Designing a helical minibinder against the Nop domain of Prp31

The chemical problem at this site is to cover nonpolar side chains that lie among charged ones. Burying a leucine or phenylalanine is generally favorable, but taking water away from a neighboring lysine or arginine costs energy unless the binder supplies a polar partner. The target is the Nop domain of the U4/U6 small nuclear ribonucleoprotein Prp31 from Xenopus laevis.

Target sequence: IAPNLSIIVGASTAAKIMGIAGGLTNLSKMPACNVMLLGAQRKTLTGFSSTSVLPHTGYIYHSEIVQSLPSDLHRKAARLVSAKCTLASRVDSFHENPEGKIGYDLKEEIERKFDKWQE

The binder has 66 residues, arranged as two helices joined by a loop.

Starting sequence: SEEIRELFDDYYRLINDALEEIDEWEEENGGGDEEEEEEELELYRRKAREINEIFLRFLEAIQRAQ

Structure prediction before any mutation:
Amino acid sequence: IAPNLSIIVGASTAAKIMGIAGGLTNLSKMPACNVMLLGAQRKTLTGFSSTSVLPHTGYIYHSEIVQSLPSDLHRKAARLVSAKCTLASRVDSFHENPEGKIGYDLKEEIERKFDKWQE
Amino acid sequence: SEEIRELFDDYYRLINDALEEIDEWEEENGGGDEEEEEEELELYRRKAREINEIFLRFLEAIQRAQ
């Protein structure tokens, strides 16, 4: 029951990041850079020190909203989406805006930014 | 409450300003290659931690006001 967060990343991704964070309140206290990494393999970051790999491939990176873009934009999208998710999760944790208007507005902002990137 | 809403509005602006700052840095520095990606990630981490600190101070203030 995090309506604004769920609108942005979908109910499945929202449930996954809340689950690994230990709940909505814990998720809401995380900086966006940590939220972006939820679900990422630690072995990937340490096991590939000699070559570059995608160190930011957590649940948000694999979400439909990010994956809808060409692959060269996935990293940028993950940063944008994770930053907006921190706002949404914080709104949801205060039970502000239970109808999800802020989540809808944030998703529209994200999609406008995606369109601008692909111009 | 109106105090909470005003604080979320300020927080919203801080997030957008930080994202714009990263976008401007990327435009100035070319964008998209591996080294530039690592520099962007470090800038993002710094901004994300700064904004999170502001939010945590907000939580502390609310707890004192209850």
């Amino acid at each position: 029951i995090a309506p604004n967060l769920s609108i942005i990343v979908g109910a499945s991704t929202a449930a996954k990041i809340m689950g690994i964070a230990g709940g909505l309140t814990n998720l809401s206290k995380m900086p966006a850079c940590n939220v972006m990494l939820l679900g990422a393999q630690r072995k990937t970051l340490t096991g590939f020190s000699s070559t570059s790999v995608l160190p930011h491939t957590g649940y948000i990176y694999h979400s439909e909203i990010v994956q809808s873009l060409p692959s060269d934009l996935h990293r940028k999208a993950a940063r944008l989406v994770s930053a907006k998710c921190t706002l949404a999760s914080r709104v949801d944790s205060f039970h502000e805006n239970p109808e999800g208007k802020i989540g809808y507005d944030l998703k529209e902002e994200i999609e406008r930014k995606f369109d601008k990137w692909q111009e | 409450s109106e105090e909470i809403r005003e604080l979320f509005d300020d927080y919203y602006r801080l997030i957008n300003d930080a994202l714009e700052e990263i976008d401007e840095w990327e435009e100035e520095n070319g964008g998209g290659d591996e080294e530039e990606e690592e520099e962007e990630l470090e800038l993002y981490r710094r901004k994300a931690r700064e904004i999170n600190e502001i939010f945590l101070r907000f939580l502390e203030a609310i707890q004192r006001a209850q």

All structures and effects on binding described here come from computation, not experiment. Each design is made by editing the template, the best binder so far, and is compared with it.

Design 1 makes Y12D+D23N+E26R in the first helix. Binder Tyr12 lies against target Leu87 and Leu106 and hydrogen bonds to Glu109, while Asp23 and Glu26 form salt bridges with target Lys113 and Lys76. Introduced together, the edits are predicted to be neutral for binding, and the template stays. Asp12 pairs with target Lys84 but sits near the like charge of Glu109. Both old bridges disappear, and Arg26 approaches target Arg79. The new pairing may offset some of these costs.

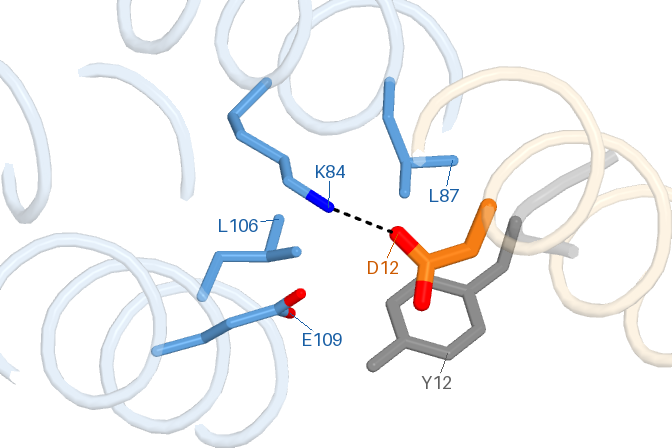
Y12D beside target Lys84, Leu87, Leu106 and Glu109, with the old side chain gray, the new one orange and target residues blue. Throughout, dashed lines are the polar contacts of just the one model drawn; the text counts only contacts that most of the models share.

Design 2 makes R45I+F55E in the second helix, where Arg45 rests on target Cys33 and Phe55 on target Arg90 and Phe94. The modelled binder is about on par with the template, which is retained. Ile45 still meets Cys33, whereas Glu55 only grazes Arg90. Apparently neither original side chain is essential.

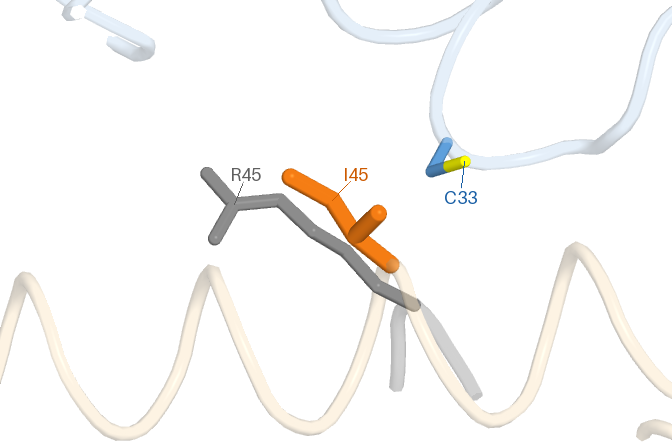
R45I beside target Cys33.

Design 3 is N52L. In the second helix, Asn52 touches target Pro31 and hydrogen bonds to target Arg90 and the backbone of Lys29. The edit severely compromises predicted affinity and is dropped. No reliable bound arrangement emerges, so new contacts cannot be assigned. Leucine is similar in size to asparagine, but its side chain makes no hydrogen bonds, which suggests that those bonds help position the binder.

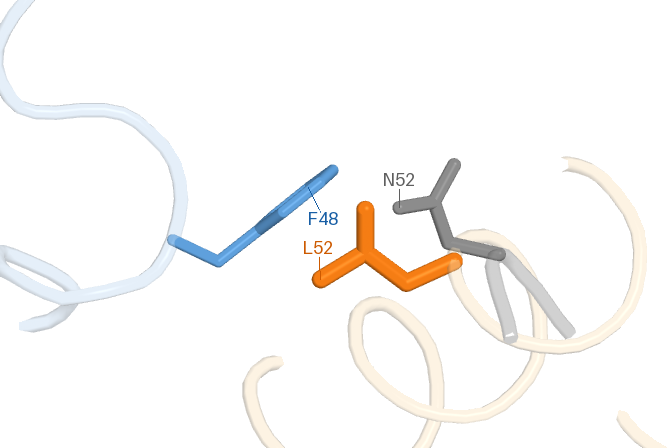
N52L, with the old binder overlaid on the new pose and target Phe48 drawn.

Design 4 combines Y12R+E37W. Tyr12 contacts target Leu87, Leu106 and Glu109, and Glu37, early in the second helix, pairs with target Arg75. For this variant, computed affinity improves, and it becomes the template. Arg12 keeps the Leu87 contact and bridges to Glu109, while Trp37 lies against target Met36 and Arg75. Either the charge pair or the broad indole surface could explain the gain.

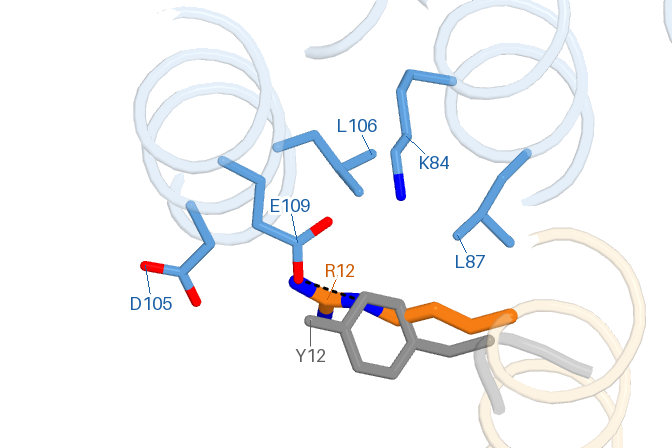
Y12R among target Lys84, Leu87, Asp105, Leu106 and Glu109.

Design 5 makes R12S+Y44F+N52H. Arg12 pairs with target Glu109, and Asn52 bonds to target Lys29 and Arg90. Tyr44, in the second helix, sits among target Ala32, Cys33, Met36 and Arg79, hydrogen bonding to Ser82 and the Arg79 backbone. In silico, the combination looks like a wash and is not kept. Ser12 makes little contact, and Phe44 retains the ring packing without the hydroxyl's bonds. His52 preserves both of asparagine's hydrogen bonds, probably why it is tolerated where leucine is not.

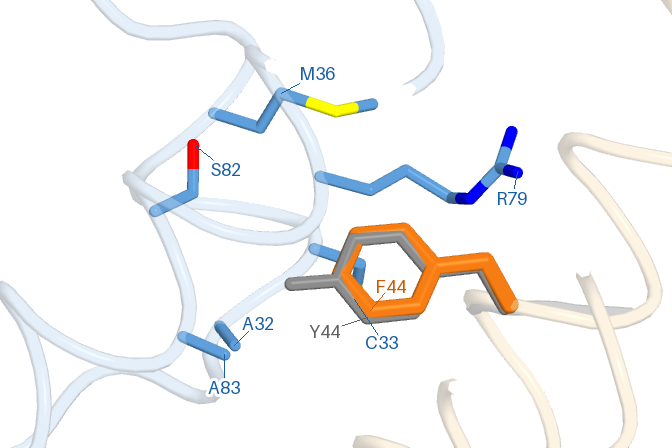
Y44F among target Ala32, Cys33, Met36, Arg79, Ser82 and Ala83.

Design 6 makes I22D+D23E+E34M. In the template's first helix, Ile22 leans on target Arg79 and Asp23 pairs with it. Across the loop, Glu34 pairs with target Arg75. These edits are a large setback for predicted binding and are discarded. Asp22 takes over the Arg79 bridge, Glu23 turns to target Lys113 and Trp117, and Met34 finds no lasting partner. Binder Phe8, Ile15 and Leu19 each lose some packing, so the new polar contacts may come at the expense of the helix's fit.

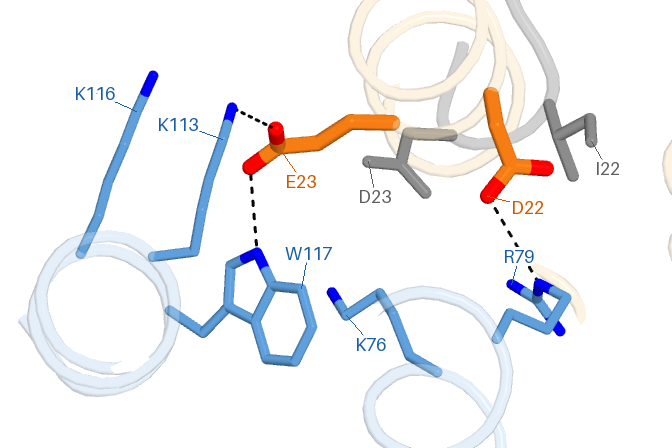
D23E and I22D with target Lys76, Arg79, Lys113, Lys116 and Trp117.

Design 7 is G32L, at a loop glycine with no stable target contact. The binder is predicted to be tighter than the template and replaces it. Leu32 has no stable contact either, although binder Tyr11 regains hydrogen bonds to target Thr86 and Arg90. Local contacts do not explain the result. One possibility is that a less flexible loop helps seat the helices.

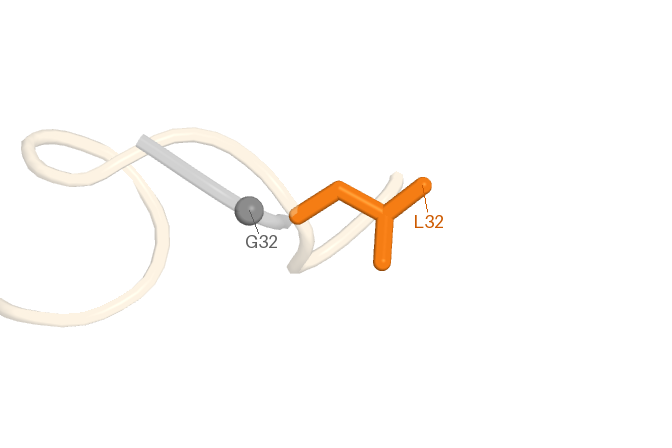
G32L, with no target residue near enough to draw.

Design 8 makes I22V+L41M+Y44F. Ile22 touches target Arg79, Leu41 in the second helix just reaches target Met36, and Tyr44 occupies its pocket with bonds to target Arg79 and Ser82. The edits boost modelled affinity, and all three are carried forward. Met41 now settles against Met36, Val22 draws back from Arg79, and Phe44 stays on target Ala32, Cys33 and Arg79. Flexible methionine may fit better, or removing the hydroxyl may ease burial of the ring, but the effects cannot be separated.

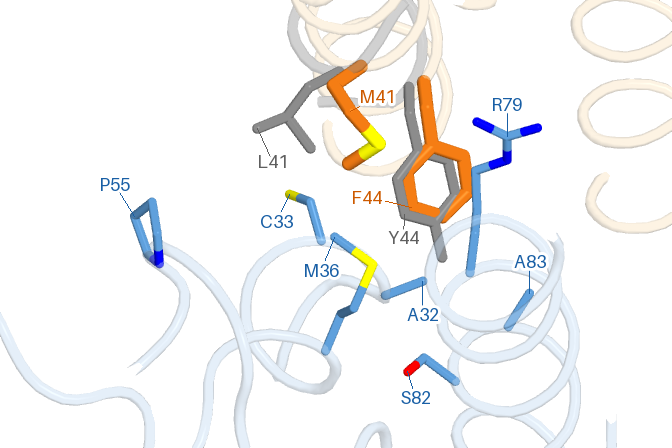
Y44F and L41M with target Ala32, Cys33, Met36, Pro55, Arg79 and Ser82.

Design 9 is I4D, near the start of the first helix, where Ile4 rests on target Phe94. Predicted affinity declines sharply, so isoleucine stays. Asp4 lies near the negative charge of target Glu96, binder Arg5 loses its bridge to that glutamate, and binder Phe8 leaves target Arg90 and Phe94. Repulsion and lost nonpolar contact probably unsettle this end of the interface.

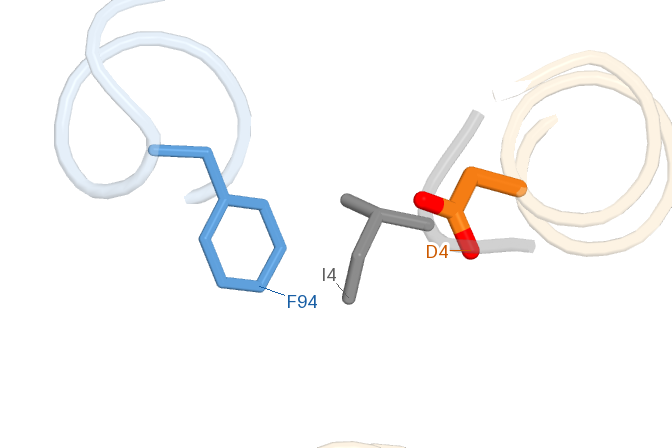
I4D beside target Phe94.

Design 10 is W37Q, replacing a ring that lies along target Arg75. By computation this looks like an even trade, and the template keeps tryptophan. Gln37 also lies along Arg75, suggesting that a smaller polar side chain can serve here.

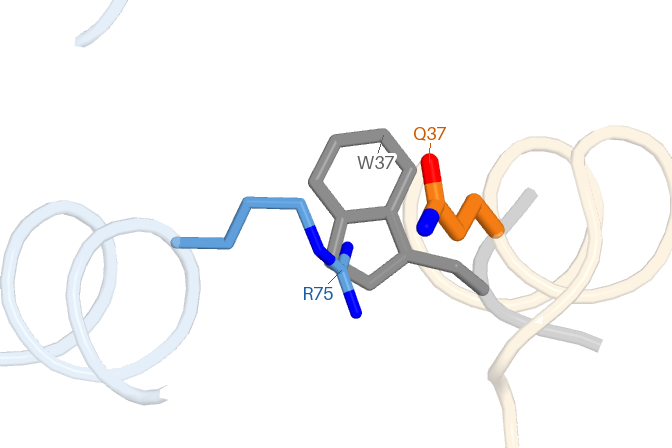
W37Q beside target Arg75.

Design 11 makes F55D+L59M late in the second helix, where Phe55 touches target Arg90 and Leu59 touches target Phe94. In this binder the pair is a neutral change for predicted binding and is not adopted. Asp55 forms a salt bridge with Arg90, and Met59 reaches both target residues. These contacts plausibly make up for the missing ring.

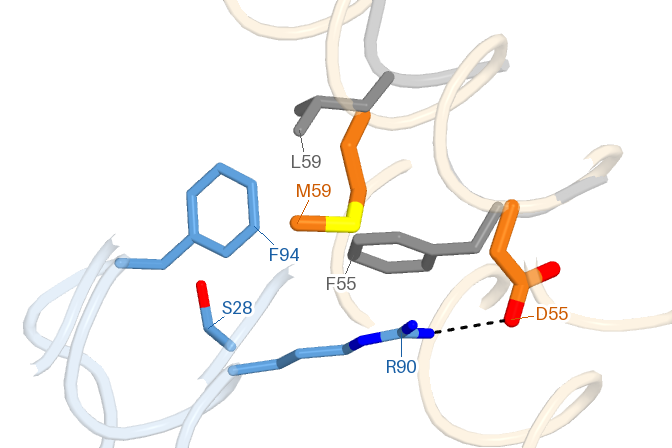
L59M and F55D with target Ser28, Arg90 and Phe94.

Design 12 is S1H, at the binder's amino terminus, where serine only brushes target Glu96. The result is expected to bind more loosely than the template and is set aside. His1 makes the same faint contact, and a few contacts even appear elsewhere, so the interface offers no clear explanation.

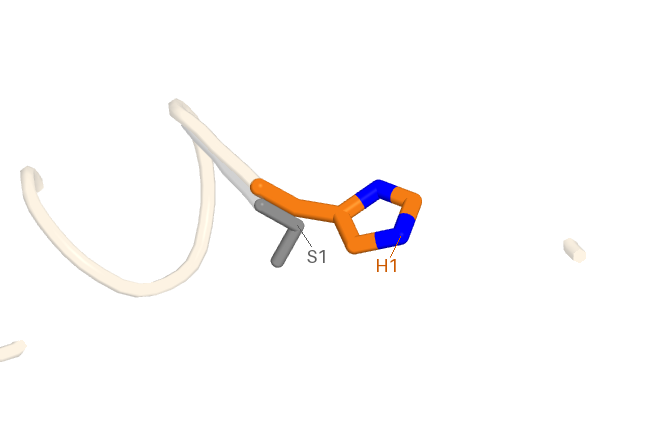
S1H, with no target residue close enough to show.

Design 13 makes R12D+E34P+F55Y. Arg12 and Glu34 bridge to target Glu109 and Arg75, respectively, and Phe55 meets target Arg90. The combination compromises computed affinity, leaving the template in place. Asp12 pairs with target Lys84 while remaining near Glu109, Pro34 has no lasting contact, and Tyr55 spans target Arg90 and Phe94. The lost Arg75 bridge or proline's backbone constraint could be responsible, though no edit is isolated.

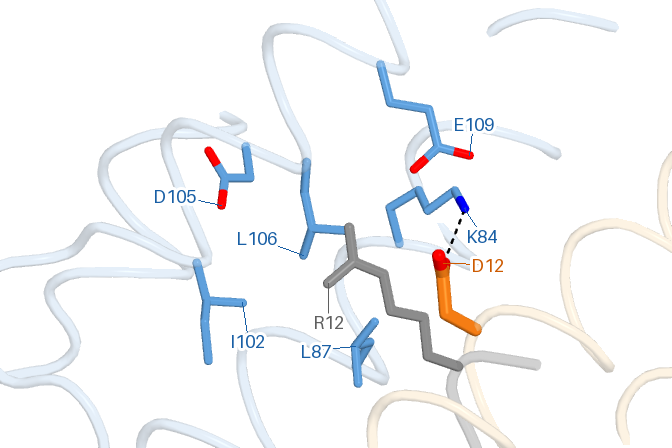
R12D with target Lys84, Leu87, Ile102, Asp105, Leu106 and Glu109.

Design 14 makes R12D+R49V+E53Q. Arg12 contacts target Leu87 and Glu109. In the second helix, Arg49 touches target Pro31 and Glu53 has no regular partner. For this variant, predicted affinity improves, giving a new template. Asp12 again pairs with target Lys84, Val49 keeps the Pro31 contact, and Gln53 remains free. Valine may suit the nonpolar proline ring better than arginine does. Since Asp12 has now appeared in neutral, worse and better designs, its companion edits seem to matter.

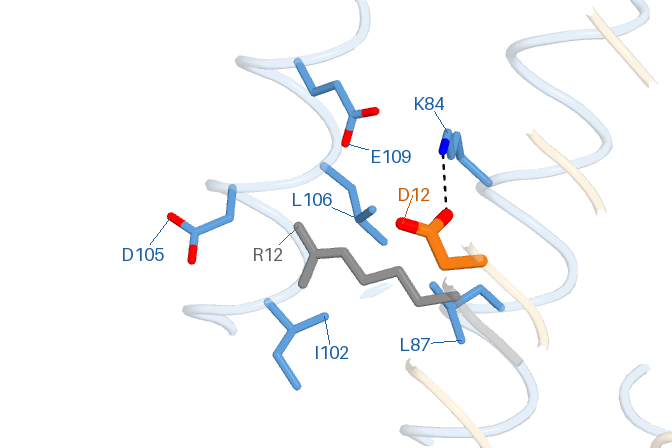
R12D near target Lys84, Leu87, Leu106 and Glu109.

Design 15 is G31D, at a loop glycine whose backbone hydrogen bonds to target Arg75. In silico it looks like a slight downgrade, and glycine is kept. Asp31 makes no persistent contact despite the nearby positive charge, and binder Glu34 loses a hydrogen bond to target His56. Glycine may permit a turn that presents the backbone to Arg75.

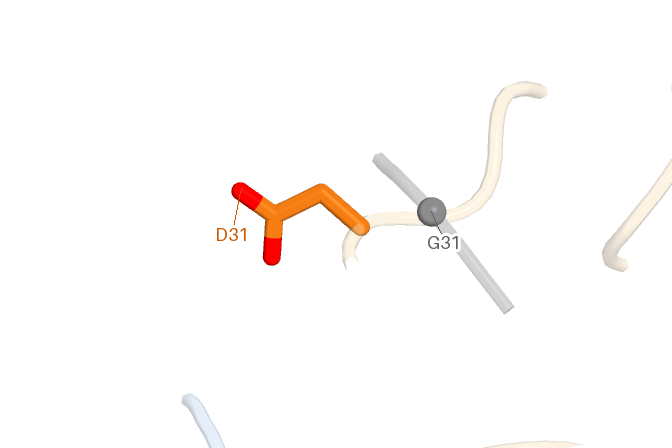
G31D, with no target residue within drawing range.

Design 16 makes I4L+D17E+W37E. Ile4 touches target Phe94, Asp17 in the first helix has no settled contact, and Trp37 now covers target His56, Thr57 and Arg75. Together the edits are neutral for modelled binding, so the template stands. Leu4 stays on Phe94, Glu17 remains unengaged, and Glu37 trades broad packing for a bridge to Arg75. The contrast with aspartate suggests that nonpolar character matters more than exact shape at position 4.

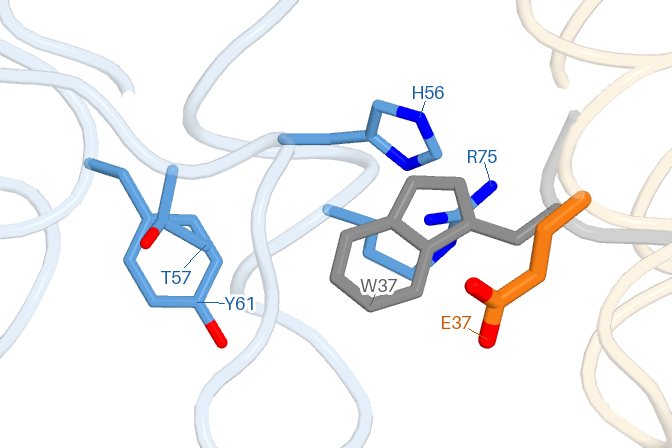
W37E with target His56, Thr57, Tyr61 and Arg75.

Design 17 makes G31R+E36Q+W37E. All three original residues approach target Arg75: Gly31 through its backbone, Glu36 marginally and Trp37 by packing. The binder is predicted to be slightly looser than the template and is not kept. Glu37 bridges to Arg75, but Arg31 and Gln36 hold no stable contact. As with G31D, losing the glycine's backbone bond could account for the small cost.

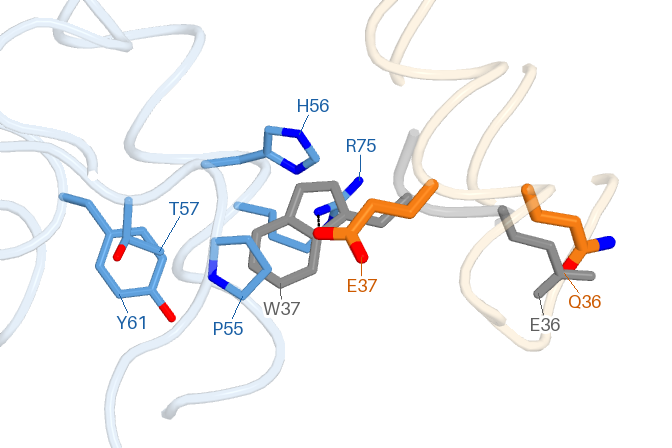
W37E and E36Q with target Pro55, His56, Thr57, Tyr61 and Arg75.

Design 18 makes W37E+M41Y+F44Y. Trp37 covers target His56, Thr57 and Arg75, Met41 meets target Leu37 and His56, and Phe44 sits among target Ala32, Cys33, Met36 and Arg79. The edits greatly compromise predicted affinity and are rejected. Glu37 pairs with Arg75, Tyr41 bonds to the Cys33 backbone, and Tyr44 bonds to target Arg79 and Ser82. However, binder Tyr11 loses contact with target Ala83, Thr86 and Leu87. Glu37 and Tyr44 are tolerated in earlier designs, so bulky Tyr41, alone or beside Tyr44, may shift the binder out of position.

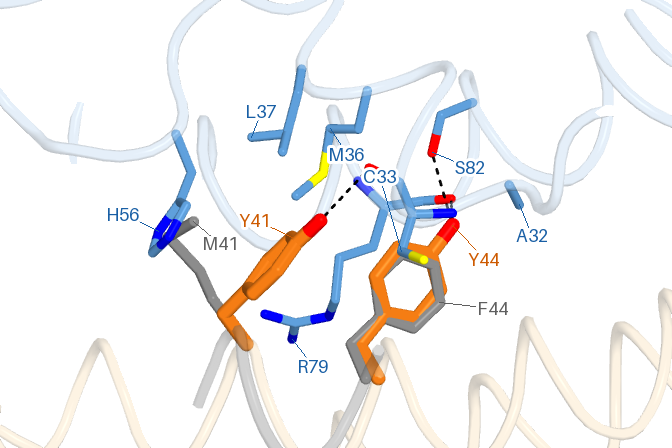
F44Y and M41Y with target Ala32, Cys33, Met36, Leu37, His56, Arg79 and Ser82.

Design 19 makes E6Q+I15M in the first helix. Glu6 has no consistent target contact, and Ile15 rests on target Ala83. Computed affinity holds steady, and the template is unchanged. Gln6 remains free and Met15 still covers Ala83, so the edits appear to preserve what the old residues provide.

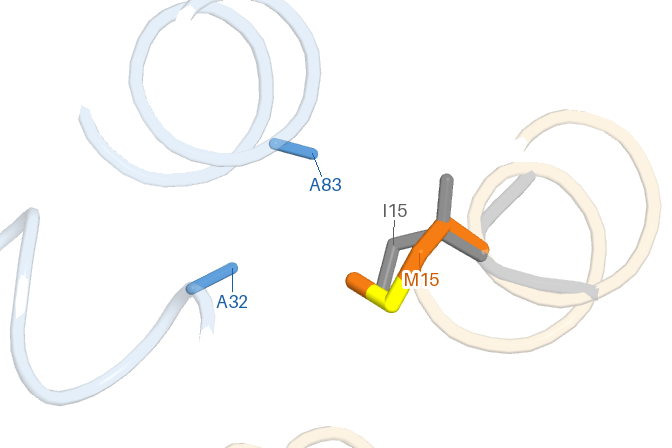
I15M beside target Ala32 and Ala83.

The best binder overall is design 14, which carries Y12D+I22V+G32L+E37W+L41M+Y44F+R49V+E53Q relative to the start. It is predicted to bind far better than the starting design, and its interface is modelled with confidence.

Final sequence: SEEIRELFDDYDRLINDALEEVDEWEEENGGLDEEEWEEEMELFRRKAVEINQIFLRFLEAIQRAQ

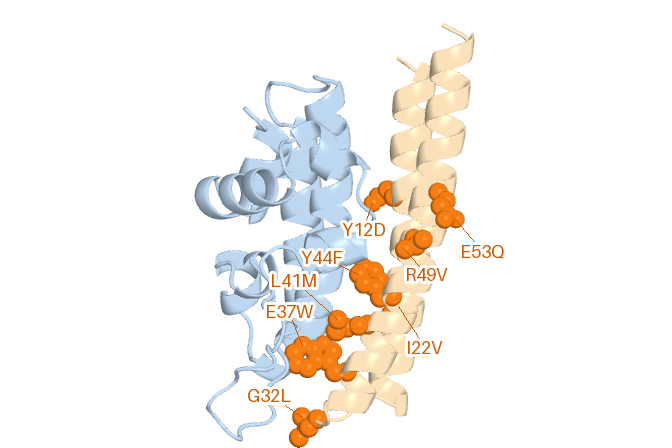
The final complex, with the target pale blue, the binder pale orange and side chains that differ from the start as orange spheres.

The predictions favor a largely nonpolar face on the first helix. Binder Ile4 and Phe8 cover target Phe94, while Tyr11, Ile15 and Leu19 follow the target helix bearing Leu80, Ala83 and Leu87. Leucine appears acceptable at position 4 and methionine at 15. On the second helix, the favored arrangement has phenylalanine at 44 against target Ala32, Cys33 and Met36, flexible methionine at 41, and valine at 49 against target Pro31, although each arrived with other edits. Position 52 calls for a side chain such as asparagine or histidine that can hydrogen bond to both target Arg90 and the Lys29 backbone.

Around this core, the preferred model places acidic binder residues at 23, 26 and 40 by target Arg75 and Arg79, with glycine at 31 and leucine at 32 in the loop. Positions 12, 37 and 55 accept varied chemistry, depending on context. The predictions argue against aspartate at 4, leucine at 52 and histidine at 1 and, less directly, against tyrosine at 41 or replacing Glu34. They give little reason to add a salt bridge or hydrogen bond when the price is the packing of the first helix.